The target is an anti-sigma factor antagonist from Cyanophyceae.

Target sequence: MSTQILKIYQPATHLLSAADSDDLKGWVHASLQQGVHTLLLDLRNVLFMDSRGLALLLVAHKQAKKMGATLALCGVQEQVLMVLKLSNLHQLFPMYSSPEDYQTSVAS

Starting minibinder: SSSLSKYELDKAIVAIIKKLVNEDLPPGADEKEARERLRKLFEEYSKKNGNYSDEQIDAGVDFVFELFN

Here is the predicted structure of the unmutated complex.
Amino acid sequence: MSTQILKIYQPATHLLSAADSDDLKGWVHASLQQGVHTLLLDLRNVLFMDSRGLALLLVAHKQAKKMGATLALCGVQEQVLMVLKLSNLHQLFPMYSSPEDYQTSVAS
Amino acid sequence: SSSLSKYELDKAIVAIIKKLVNEDLPPGADEKEARERLRKLFEEYSKKNGNYSDEQIDAGVDFVFELFN
């Protein structure tokens, strides 16, 4: 049939935090039930991430990995990237500049 | 010291989740076992990094458990 299954989610929030738990978990759960290979989280609207937001990303990563999928990020801005790097967790997440960049990279 | 207590609990939560991710630890066989494993991890962290109250540890365990389930 066609190419790998991809699901994209773009939080509207400027601060990724514990308040985003239900929406992010719901999207991850629904996407994994559909047999996705990649969950792409588009953080273009997210200017800041706090500790509980980081915890959310780590849990989502572990849940995707358990189901044989990959949680990738795009649109990662400076403060969010800094938090990931300072926590030594940036290597857990494949990163792309945009959803279009991801789709181009896997099309070849 | 509620704001400082929240900050300290957040540090513990991240440390526990990093440990779970880095060690690829399986969940417990059921909810009771999973919560007991989390509680032991928080208690160990509390010994090394500060004396967290039972209420703080309970809150951390609840948050992490709910986040995975």

Every structure and outcome here comes from prediction, not from measurement.

The first variant combines Leu25Gln, in a binder loop, with Phe63Gln, in helix 3, and comes out behind the starting design in the prediction. Originally, Leu25 grazes the target's Lys62 and Phe63 rests against its Ala18 and Arg52. With both glutamines, the binder cannot be placed reliably. Losing hydrophobic surface may be the cause, but the swaps cannot be judged separately.

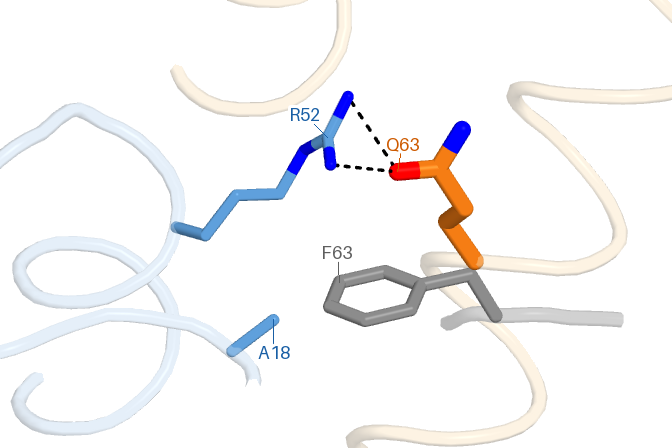
Phe63Gln beside the target's Ala18 and Arg52, with the old side chain gray, the new one orange and target residues blue. Here and below, any dashes link polar atoms that lie close in one sampled model; the text counts only contacts that most of the models share.

Asp10Trp, in helix 1, comes out far behind. The aspartate lies against the target's Ser51 and Arg52, forming a salt bridge with the arginine. Tryptophan leaves the binding position uncertain, and a plausible reading is that its large ring has no room here.

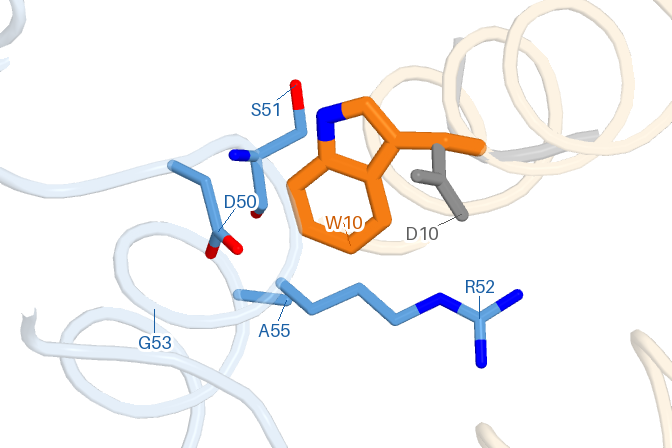
Asp10Trp laid onto the earlier design's pose, with the target's Asp50, Ser51, Arg52, Gly53 and Ala55.

With Leu67Ala, in helix 3, the design comes out ahead and becomes the baseline. Leucine presses against the target's Ala55, Leu56 and Val59, whereas alanine only brushes Leu56, Val59 and nearby polar residues. Less contact doing better suggests that leucine crowds this spot, and that a methyl group lets the helix settle.

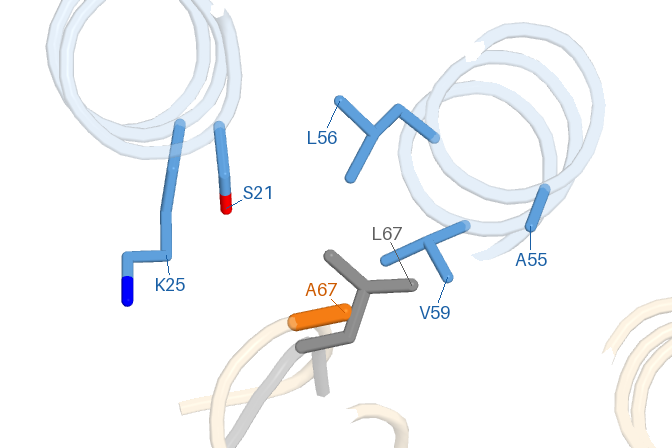
Leu67Ala with the target's Ser21, Lys25, Ala55, Leu56 and Val59.

Ile17Val, in helix 1, also comes out ahead in the prediction and is kept. Isoleucine meets the target's Ala55, Leu58 and Val59. Valine, one carbon shorter, gives up Ala55, while the binder's Phe63 now reaches the target's Leu56. The trim may let the two hydrophobic surfaces fit more closely.

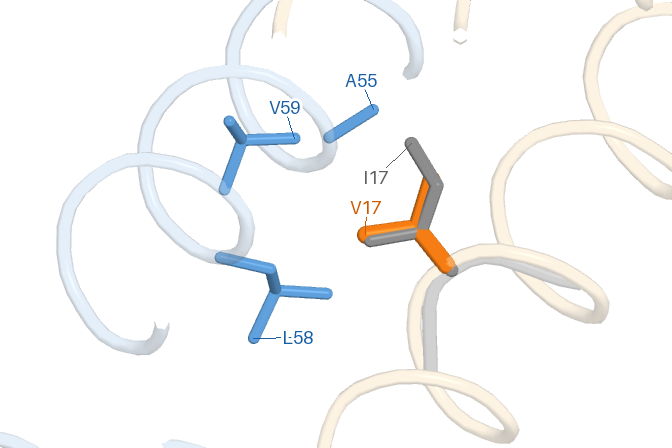
Ile17Val with the target's Ala55, Leu58 and Val59.

A turn further along, Val21Ile comes out behind the baseline. Either side chain sits against the target's Leu58 and Lys62, so the added carbon finds no new partner. Meanwhile, the binder's Asp10 stops packing with the target's Arg52, perhaps because the extra bulk shifts helix 1.

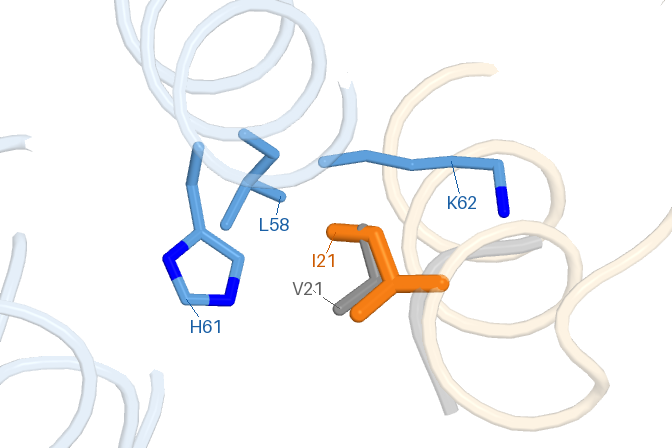
Val21Ile with the target's Leu58, His61 and Lys62.

Val14Leu and Asn22Leu, both in helix 1, together come out ahead and are carried forward. Val14 reaches only the target's Ser51, while Leu14 extends to Leu54 and Ala55 as well. Asn22 has no lasting partner, while Leu22 meets the target's Leu89 and Leu92. The binder's Val17 also picks up Ala55, though its Leu20 loses a backbone hydrogen bond to the target's Lys62. Burying more hydrophobic surface probably explains the gain, which could come from either leucine or both.

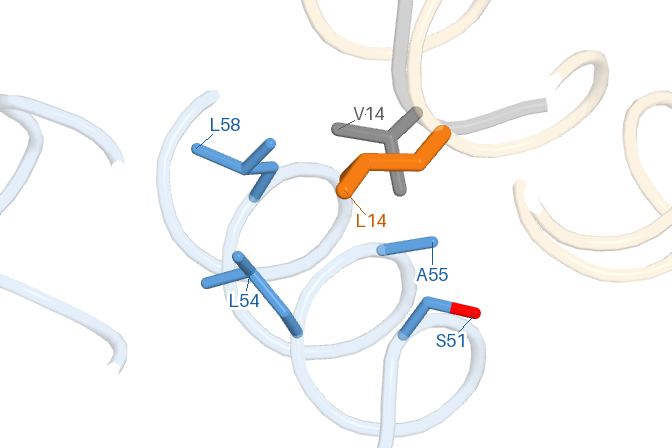
Val14Leu with the target's Ser51, Leu54, Ala55 and Leu58.

Asp10Gly finishes level with the baseline and is not kept. Glycine only skims the target's Ser51 and Arg52, and the salt bridge is gone. Elsewhere, the binder's Lys18 gains the target's Leu58 and Leu20 recovers its hydrogen bond, while Leu22 and Phe68 lose some packing. The salt bridge seems dispensable, which points to bulk as the earlier trouble with tryptophan.

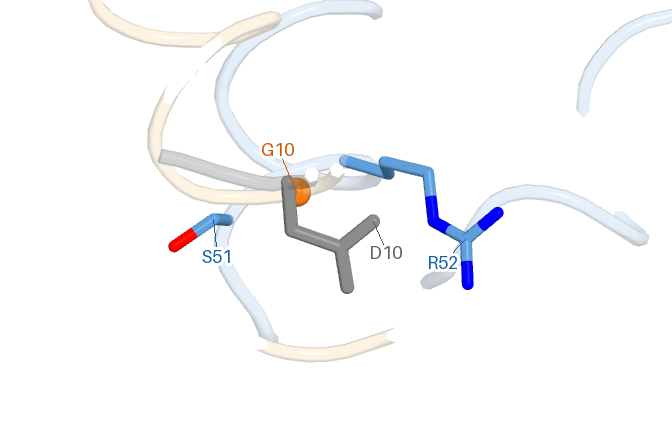
Asp10Gly with the target's Ser51 and Arg52.

The prediction is about the same for Leu25Ile, so leucine stays. Where leucine has only a glancing contact with the target's Lys62, the isoleucine variant makes a backbone hydrogen bond to it. That bond needs no particular side chain and brings no evident advantage.

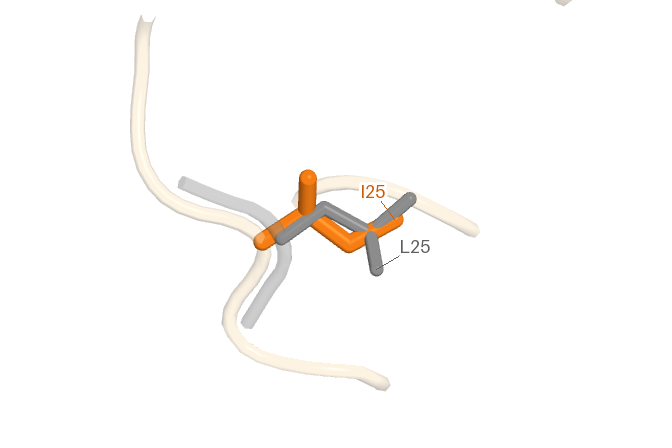
Leu25Ile, with no target residue near enough to be drawn.

Lys18His, in helix 1, comes out far behind. Both residues lie against the target's Leu89, so the contacts do not explain the drop. In the starting design, lysine also hydrogen-bonds to the backbone of the target's Ser87, and a short, mostly neutral ring may be a poor substitute for that long, flexible reach.

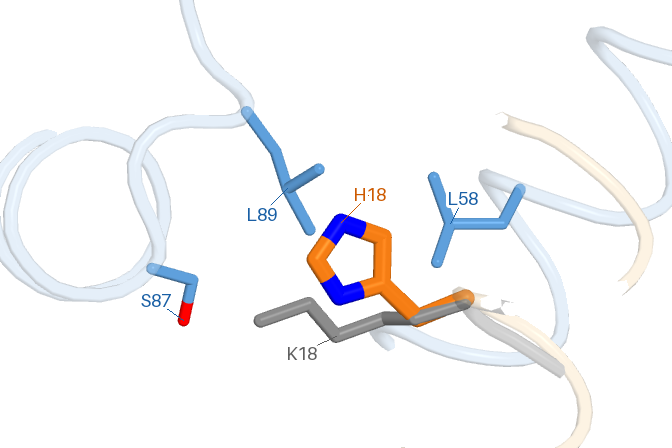
Lys18His with the target's Leu58, Ser87 and Leu89.

Pairing Pro26Glu in the loop with Phe63Ile in helix 3 gives a variant that comes out ahead, and both swaps join the baseline. Proline has no regular contact, whereas glutamate forms salt bridges with the target's Lys62 and Lys66. Isoleucine gives up phenylalanine's packing with the target's Ala18, Arg52 and Leu56, keeping just a light touch on Arg52. The binder's Val17 also firms up its contact with the target's Val59. Charge pairing is an attractive explanation, but the smaller residue at 63 could contribute too.

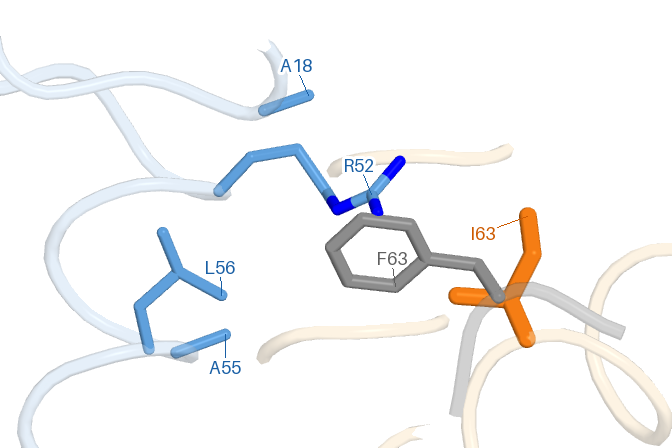
Phe63Ile with the target's Ala18, Arg52, Ala55 and Leu56.

Leu14Gln with Lys18Leu comes out far behind in the prediction. Gln14 hydrogen-bonds to the target's Ser51 and still meets Leu54, but loses Ala55. Leu18 keeps lysine's contacts with the target's Leu58 and Leu89, but cannot make the hydrogen bond to the Ser87 backbone that lysine has in this baseline. The binder's Leu22 also loses Leu89. A polar group on a hydrophobic patch and a missing donor could each be costly.

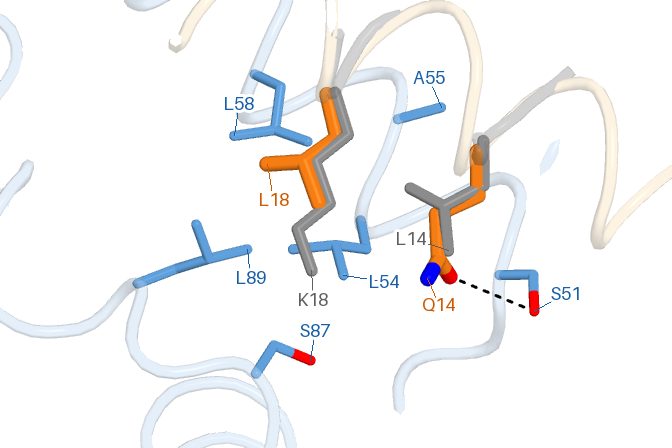
Leu14Gln and Lys18Leu with the target's Ser51, Leu54, Ala55, Leu58, Ser87 and Leu89.

The variant carrying Val17Phe and Phe68His likewise comes out far behind. In the baseline, Val17 nestles among the target's Ala55, Leu58 and Val59. Phe68, near the binder's C-terminus, leans on Val59 and Lys62 and makes a backbone hydrogen bond to Gln63. The variant has no dependable placement. Crowding at 17 would fit the earlier preference for valine, though the more polar ring at 68 may also hurt.

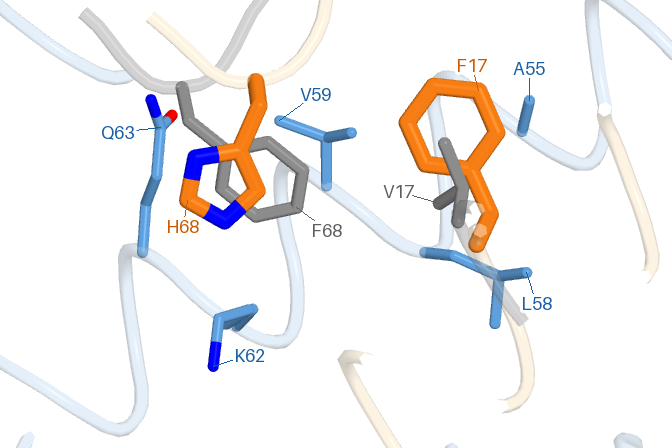
Val17Phe and Phe68His with the target's Ala55, Leu58, Val59, Lys62 and Gln63.

Asp10Gly and Leu25Ile, now tried together, come out even with the baseline, and neither is adopted. Glycine again gives up the salt bridge to the target's Arg52. Position 25 makes its backbone hydrogen bond to the target's Lys62 with either side chain. The result matches what each swap does alone.

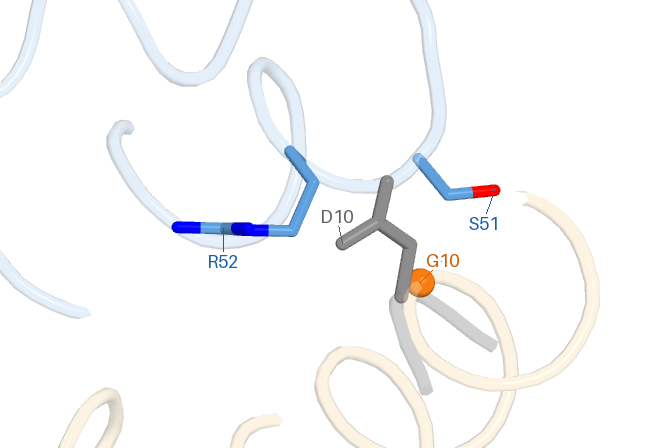
Asp10Gly with the target's Ser51 and Arg52.

Lys6Gln, early in helix 1, makes no real difference to the prediction and is set aside. Lysine puts a positive charge near the target's Arg52, while neutral glutamine just grazes it. Any repulsion is probably weak, since flexible side chains at an interface edge can turn toward water.

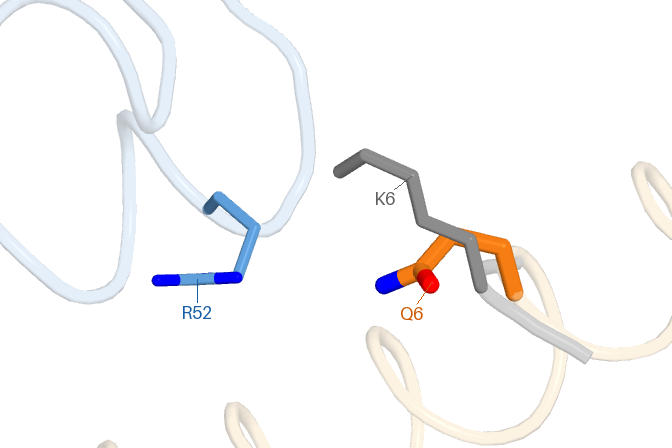
Lys6Gln with the target's Arg52.

Lys11Thr, in the same helix, ties with the baseline, so lysine remains. Both residues make only slight contact with the target's Ser51, as suits a peripheral position. The binder's Val17 and Ala67 loosen from the target's Val59, without an apparent cost.

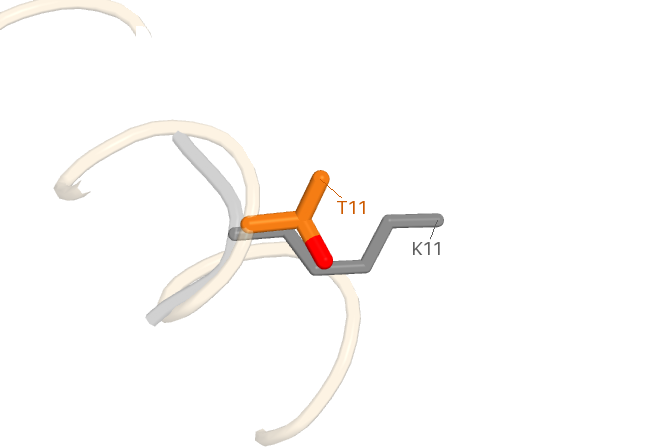
Lys11Thr, with no target residue close enough to be shown.

With Ala67Trp, the design comes out behind. Alanine in this baseline rests on the target's Val59, while tryptophan spreads across Ser21, Arg52, Ala55, Leu56 and Val59. The binder's Ile13, however, loses its contact with Arg52. As with leucine here, a larger side chain touches more and fares worse, possibly by propping the surfaces apart.

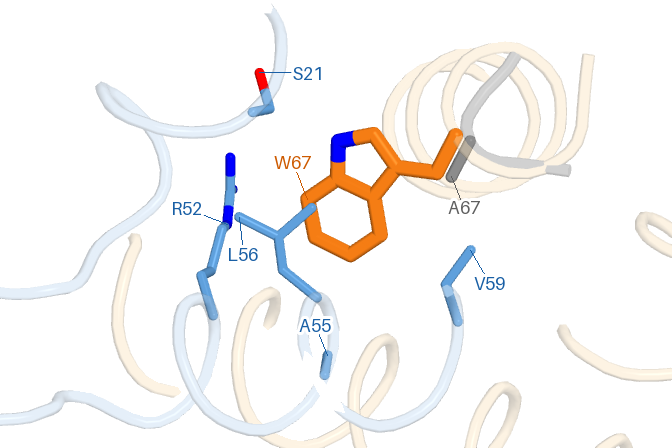
Ala67Trp with the target's Ser21, Arg52, Ala55, Leu56 and Val59.

Gly28Pro comes out level and is not carried forward. Neither residue has a persistent contact with the target, and the loop appears to tolerate proline's stiffer backbone.

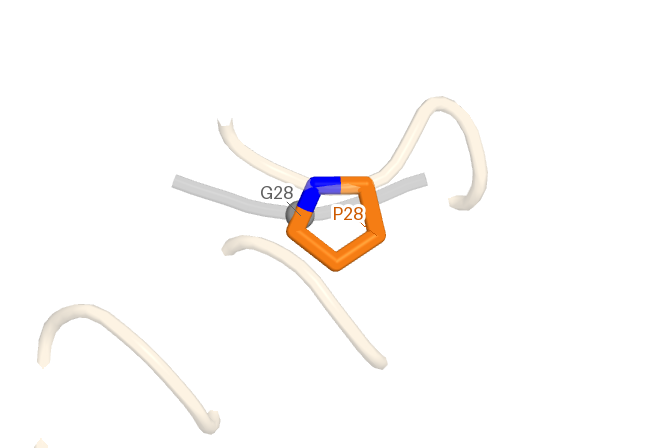
Gly28Pro, with no target residue within drawing range.

Glu66Asp, in helix 3, leaves the prediction essentially unchanged, and glutamate stays. Both residues make a backbone hydrogen bond to the target's Lys25, so shortening the acidic side chain presumably matters little.

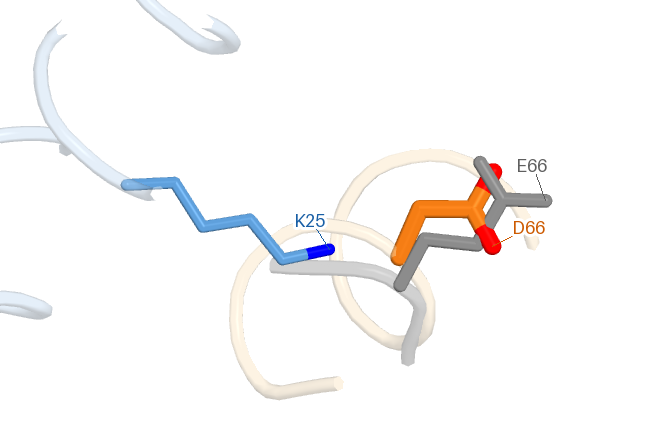
Glu66Asp with the target's Lys25.

The best design is therefore the baseline carrying Val14Leu, Ile17Val, Asn22Leu, Pro26Glu, Phe63Ile and Leu67Ala. It comes out far ahead of the start in the prediction, with a confidently modelled interface.

Final minibinder: SSSLSKYELDKAILAIVKKLVLEDLEPGADEKEARERLRKLFEEYSKKNGNYSDEQIDAGVDIVFEAFN

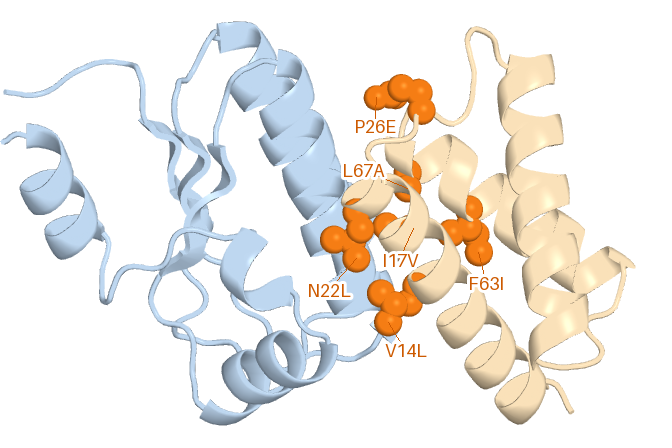
The whole final complex, with the target pale blue, the binder pale orange and the side chains that differ from the start as orange spheres.

On this target, the predictions favor closely fitted hydrophobic side chains along the helix bearing Leu54, Ala55, Leu58 and Val59. On the binder, that means valine at 17 and 21 and alanine at 67, with Phe68 retained against the target's Val59. Leucines at binder positions 14 and 22, favored as a pair, extend the covered surface to the target's Leu54, Leu89 and Leu92. Lysine is preferred at binder position 18, where it can lie along the target's Leu58 and Leu89 and reach the Ser87 backbone. In the loop, the binder's Asp24 and Glu26 complement the target's Lys62, and Glu26 also Lys66, although the glutamate's benefit is seen only together with Ile63.

The predictions are indifferent to the swaps tried at binder positions 6, 11, 28 and 66, to isoleucine at 25, and to removing the side chain at 10. They disfavor histidine at 18, and paired swaps that put polar residues at 14, 63 or 68 also fare poorly. The recurring thing to avoid is excess bulk, whether tryptophan at 10, isoleucine at 21, or leucine or tryptophan at 67.